The binder covers a mixed surface on an ABC transporter substrate-binding protein from Vibrio. On one side, a helix and nearby loops present tryptophans and a tyrosine, bordered by charged residues. On the other, a loop offers exposed backbone and nonpolar side chains next to an arginine and a lysine.

Target sequence: MRFSLLLSVLMLAFPSFADDSSSSKIIKISAGDWPPFIGKDLDAFGSVGKKITEVFALQGYTVEFEFYPWTRAYVKAQEGEFDATAVWMFDESRTEHFYYSDPVAKEEFVFFYNKETPFSWSSLEDLTGKELGGGIGYSYGEPLNKLIDSKQVSMSRVKEPSQNILRLKHQRIDLYPEERQIGMYNLSQQPKEVQDSITYHPKPFLSNDSFLLFSKQSPDGKALLDIFNQGLKQWNASQVTD

The starting design is a helical minibinder of 71 residues: MEDIEDFLFSRFRSIGDGKFEEELLEFFQENDPETVSREAVRSFLEDLAESSDYGKIFEMILEVAEERFEE

All structures and outcomes here are computed predictions, with no measured affinity behind them.

## Round 1: I15T, D17W, G18V

Together, I15T, D17W and G18V rank far worse than the starting design. Originally, binder I15 only grazes target S139, while binder D17 and G18 brush the target loop around M89 and F90. The variant cannot be placed reliably on the target. Larger side chains may crowd that loop, but no single substitution can be blamed.

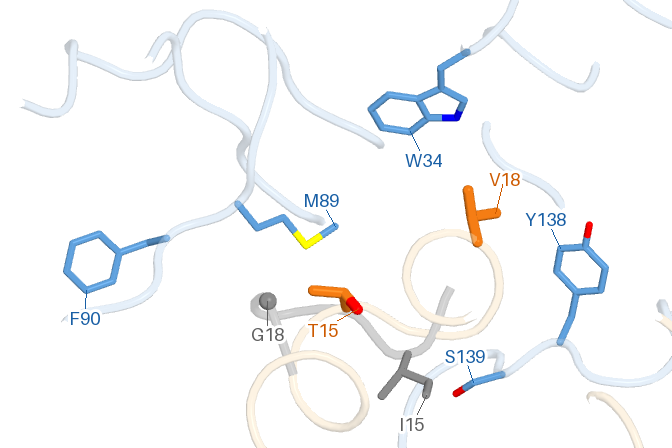
G18V and I15T overlaid on the earlier pose near target M89, F90 and S139, with old side chains gray, new ones orange and target residues blue. The close-ups each come from a single predicted structure, whose polar contacts are dashed; the discussion ignores those that don't recur across predictions.

## Round 2: E5S

E5S, in the binder's first helix, also ranks far worse. The glutamate rests against target P69 and hydrogen-bonds to the side chain and backbone of T71, whereas serine scarcely reaches target W70 and T71. Losing this anchor probably outweighs the new salt bridges from binder D32 and E34 to target R72.

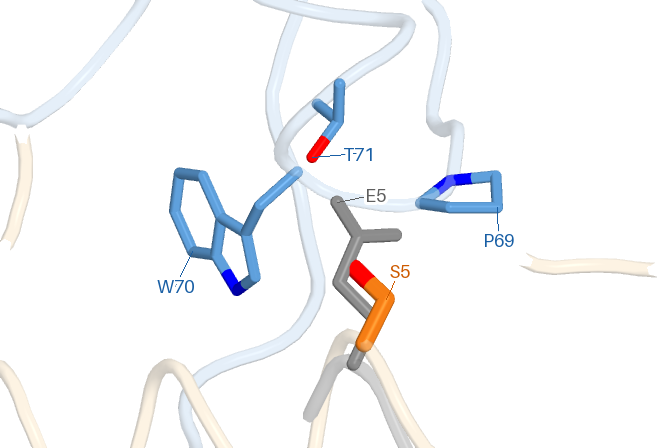
E5S beside target P69, W70 and T71.

## Round 3: F9Y, S14Y, F28Q

With F9Y, S14Y and F28Q, the design ranks far worse. Beforehand, binder F9 lies against target W70 and W88, binder S14 against target Y138 and S139, and binder F28 against target T71. No dependable pose emerges afterward. Either bulk at position 14 or added polarity at the phenylalanine sites could be responsible.

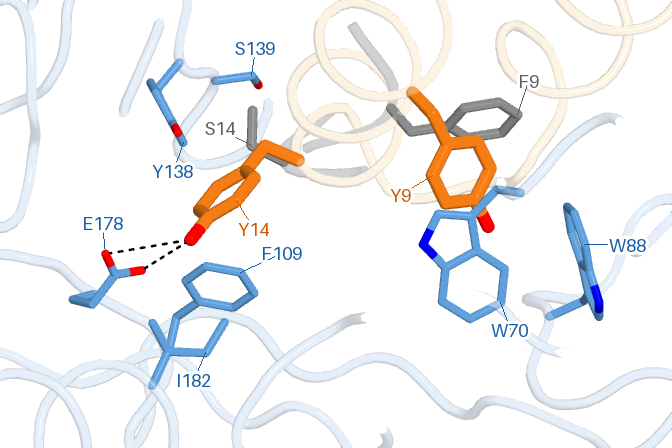
S14Y and F9Y with target W70, W88, Y138 and S139.

## Round 4: R13Q, E22K, I57P

The combination of R13Q, E22K and I57P ranks far worse, and its placement is uncertain. It replaces the binder arginine lying on target W34 and W70, puts a positive charge where glutamate paired with target R94, and introduces proline into the binder's fourth helix near target S139. Each is a plausible liability.

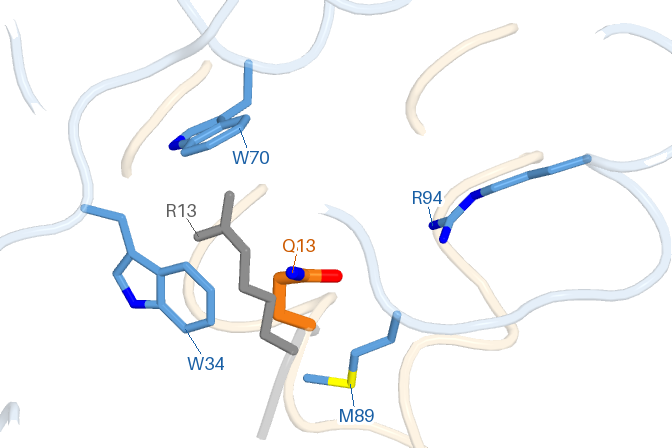
R13Q among target W34, W70, M89 and R94.

## Round 5: E22I, L25Q, F28L

E22I, L25Q and F28L, all in the second helix, leave the design ranking far worse, with no trustworthy pose. Binder L25 normally nestles among target T71, Y74 and W88, where a polar amide may be unwelcome. Isoleucine also cannot keep the salt bridge from binder position 22 to target R94.

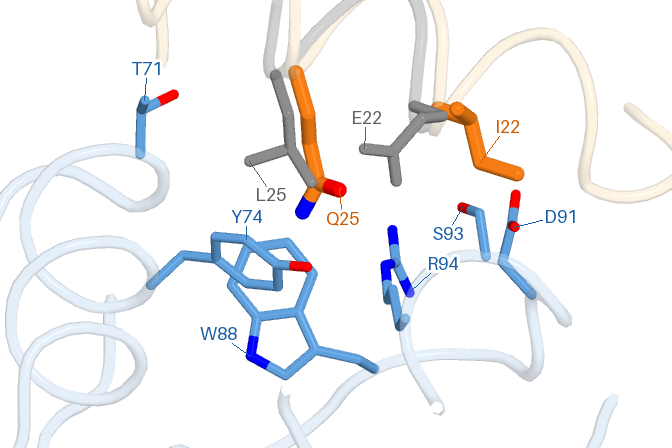
E22I and L25Q overlaid on the earlier pose near target T71, Y74, W88 and R94.

## Round 6: E5K

On its own, E5K ranks far worse, and the complex is no longer modelled with confidence. Lysine's side chain cannot accept hydrogen bonds from target T71 as glutamate can. Taken with E5S, this suggests that the position needs both reach and an acceptor.

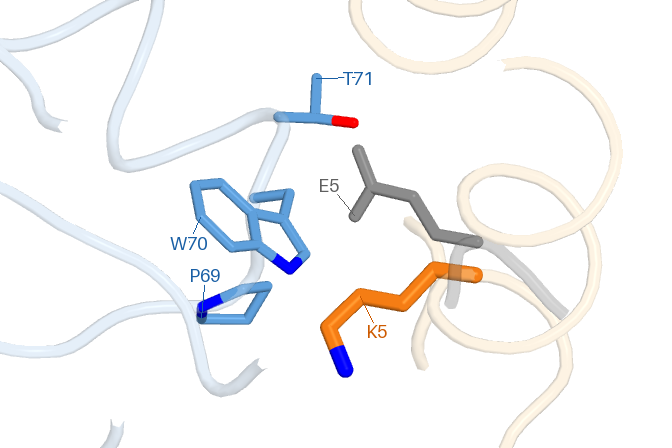
E5K beside target P69, W70 and T71.

## Round 7: R13Y, G16L, I57S

A variant carrying R13Y, G16L and I57S ranks far worse. It changes the binder's contact with target W34 and W70, enlarges a loop glycine near target M89 and N208, and shrinks the side chain facing target S139. Its pose is too uncertain to show which change matters.

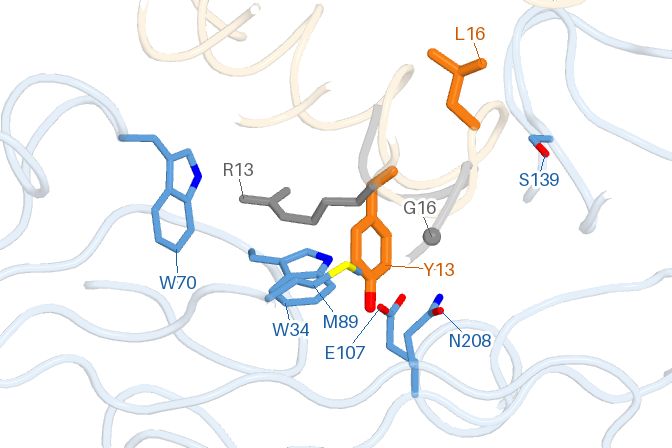
R13Y and G16L overlaid on the earlier pose near target W34, W70, M89 and N208.

## Round 8: L25F

L25F ranks far worse. Phenylalanine keeps leucine's contacts with target T71 and Y74 but loses W88. Hydrophobicity alone seems insufficient, perhaps because a rigid ring cannot fit where the branched leucine does.

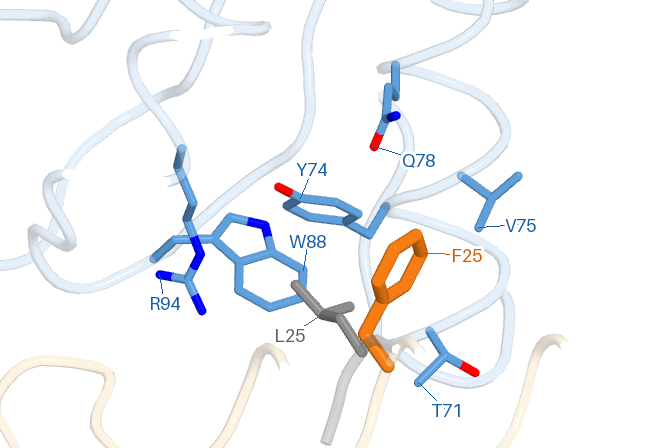
L25F among target T71, Y74, V75 and W88.

## Round 9: L25M

With L25M the design ranks worse, so the starting sequence remains the best design so far. Methionine holds on to target Y74 and W88 but gives up T71. Each nonpolar replacement covers only part of leucine's footprint, which points to shape as the deciding factor.

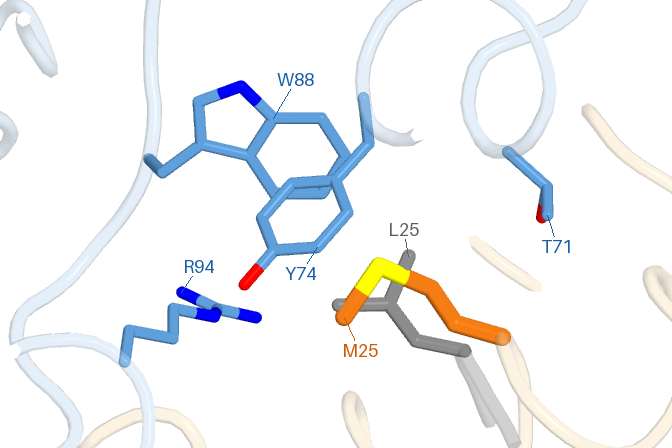
L25M with target T71, Y74, W88 and R94.

## Round 10: Q29M

Q29M ranks better and is carried forward. Glutamine touches only target V75, while methionine lies across Y74 as well. A flexible nonpolar chain probably suits this face of the target helix, extending the patch around binder L25. Elsewhere, binder E5 gains a hydrogen bond to the backbone of target W70, binder R11 gains one to target Y138, and binder R13 reaches target M89.

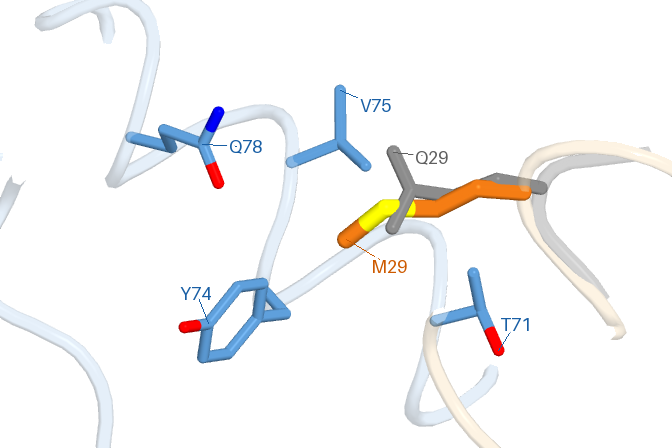
Q29M beside target T71, Y74, V75 and Q78.

## Round 11: S52T

Added to the Q29M design, S52T ranks far worse. Neither residue at this binder loop position makes lasting contact with the target, so local contacts do not explain the result. The effect may be indirect: binder R11 loses its hydrogen bond to the backbone of target I136, and binder E22 no longer rests against target R94.

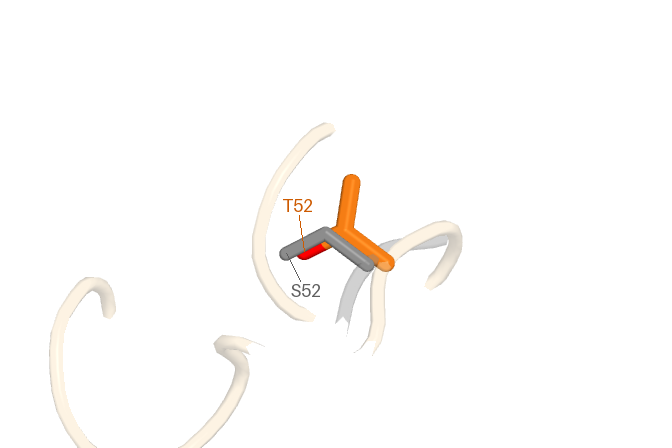
S52T, with no target residue close enough to be drawn.

## Round 12: S10P, E22Q, R38L

S10P, E22Q and R38L together rank better, joining Q29M in the best design so far. Proline leans on target Y138, to which serine made a hydrogen bond. Glutamine trades the salt bridge with target R94 for a hydrogen bond and removes a negative charge beside target D91. Binder position 38 has no steady target contact in either form.

Reduced repulsion and the new ring contact could both help, though neither is tested alone. The gain comes despite some lost contacts, including that of binder F9 with target W88.

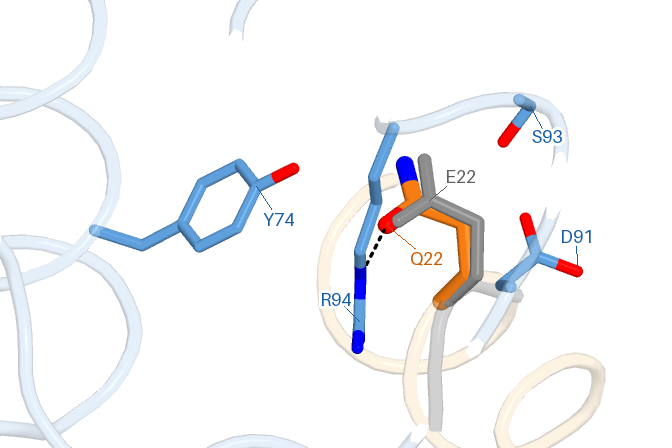
E22Q near target Y74, D91, S93 and R94.

## Round 13: F9M

F9M ranks about the same and is not kept. Methionine covers target W70 as phenylalanine does, which suggests that nonpolar bulk is enough here without an aromatic ring.

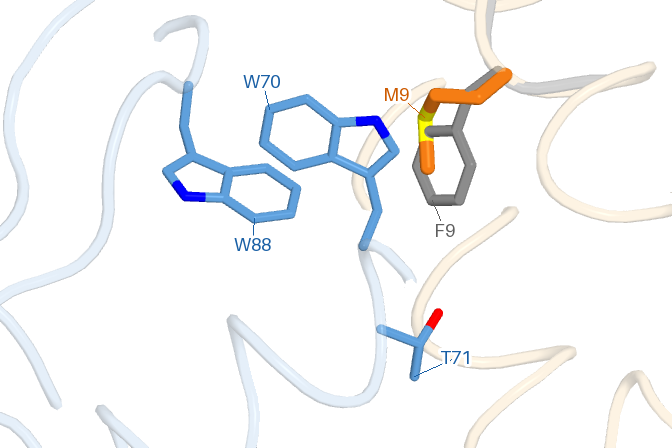
F9M beside target W70, T71 and W88.

## Round 14: M60E

In the fourth helix, M60E makes the design rank worse. Like methionine, glutamate touches target I136, and it adds a hydrogen bond to the backbone of target G137 and turns the R157 contact into a salt bridge. However, binder G18 loses its backbone hydrogen bond with target F90, and binder S14 and E21 lose their packing against target Y138 and R94, respectively. These losses, or the cost of partly burying a charge, may outweigh the local gains.

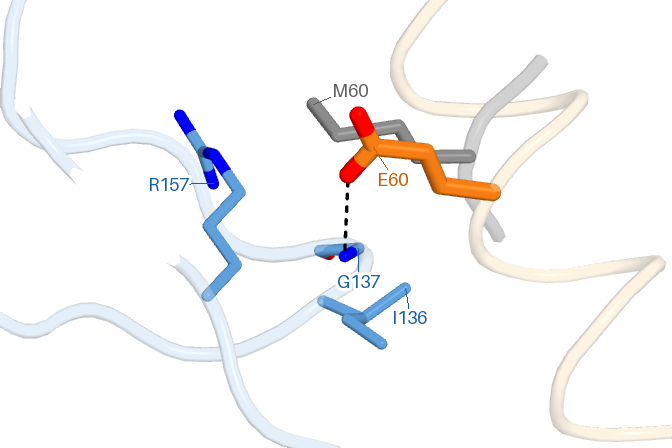
M60E with target I136, G137 and R157.

## Round 15: F28H, D53K, M60E

When F28H and D53K accompany M60E, the design ranks about level with the best design so far, and none of them is retained. Binder H28 still touches target T71, and binder E60 repeats its contacts from the previous round. New salt bridges join binder K53 to target E142 and binder R68 to target E160. The added pair appears to offset M60E, although their separate shares are unknown.

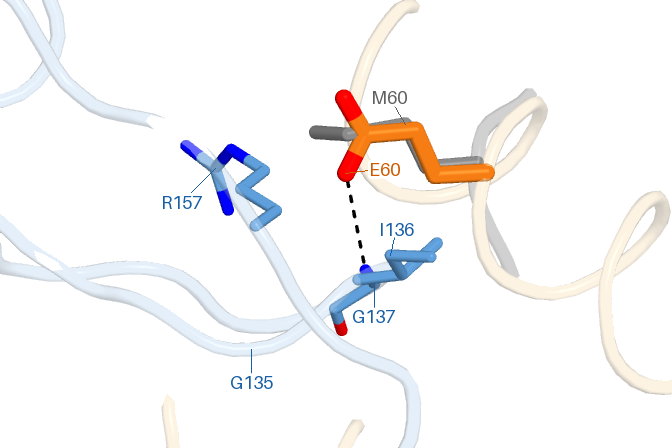
M60E near target G135, I136, G137 and R157.

## Round 16: E21D

E21D leaves the ranking essentially unchanged and is not adopted. The shorter aspartate keeps the salt bridge to target R94 but gives up glutamate's packing on W88, M89 and R94 and its hydrogen bond to the M89 backbone. Charge may therefore matter more than length here. Binder R13 also slips off target W70.

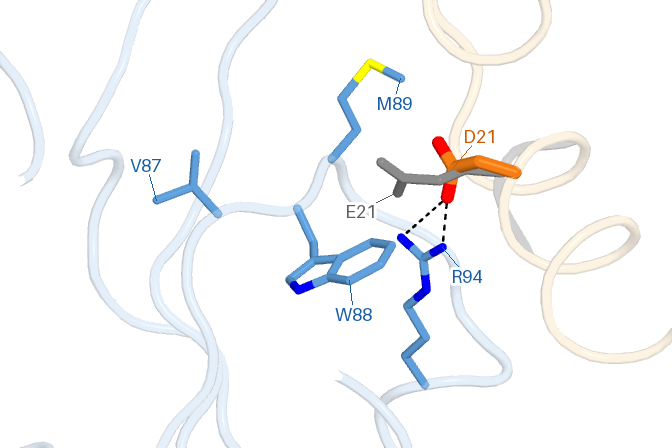
E21D among target V87, W88, M89 and R94.

## Round 17: R13L

R13L ranks worse, so arginine stays. Leucine keeps contact with target W34 and M89 but not W70, and the backbone hydrogen bond between binder G18 and target F90 disappears. Since E21D sheds the same W70 contact without evident cost, the backbone bond may be the more telling loss.

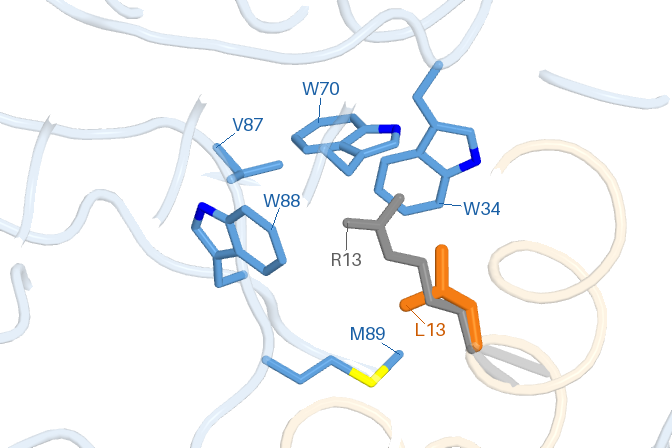
R13L with target W34, W70, W88 and M89.

## Round 18: Q22M

Q22M ranks about even with the best design so far, which keeps its glutamine. Methionine still lies against target R94 but loses the hydrogen bond to it and the contact with D91, while binder F9 regains target W88. That hydrogen bond thus seems dispensable.

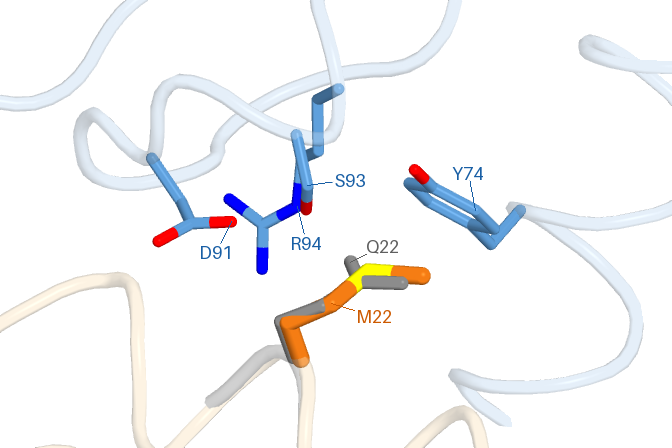
Q22M near target Y74, D91, S93 and R94.

## The final design and what the target wants

The best design overall comes from round 12 and carries S10P, E22Q, Q29M and R38L: MEDIEDFLFPRFRSIGDGKFEQELLEFFMENDPETVSLEAVRSFLEDLAESSDYGKIFEMILEVAEERFEE

It ranks far better than the start, and its interface is predicted with confidence.

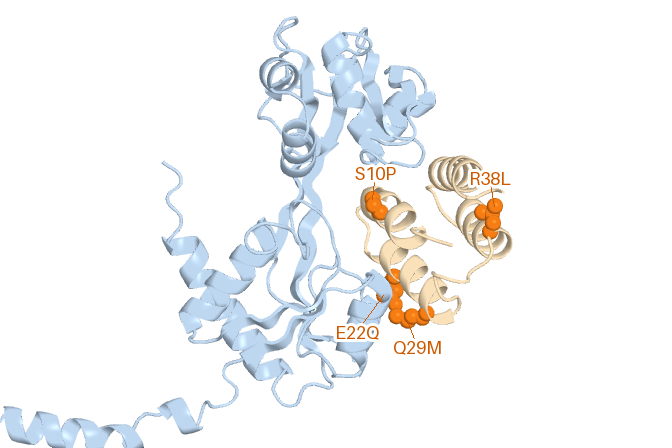
The final complex, with the target pale blue, the binder pale orange and side chains that differ from the start as orange spheres.

The predictions favor a binder that combines polar anchoring with closely fitted nonpolar packing on the target helix. They prefer glutamate at binder position 5 to hydrogen-bond with target T71, leucine at 25 to span target T71, Y74 and W88, and methionine at 29 to cover target Y74 and V75. Against the target's tryptophans, arginine outranks leucine at binder position 13, while position 9 accepts phenylalanine or methionine.

Near target D91 and R94, either acidic residue serves at binder position 21, and uncharged glutamine or methionine at 22. Binder P10, R11, S14 and the fourth helix cover the target loop from I136 to S139, though of these only M60 is tested alone, where methionine outranks glutamate.

The predictions argue against serine or lysine at binder position 5, reshaping L25, and disturbing the backbone contact between binder G18 and target F90. They also caution that an extra salt bridge need not improve a design, and that a conservative substitution outside the interface, such as S52T, can be costly.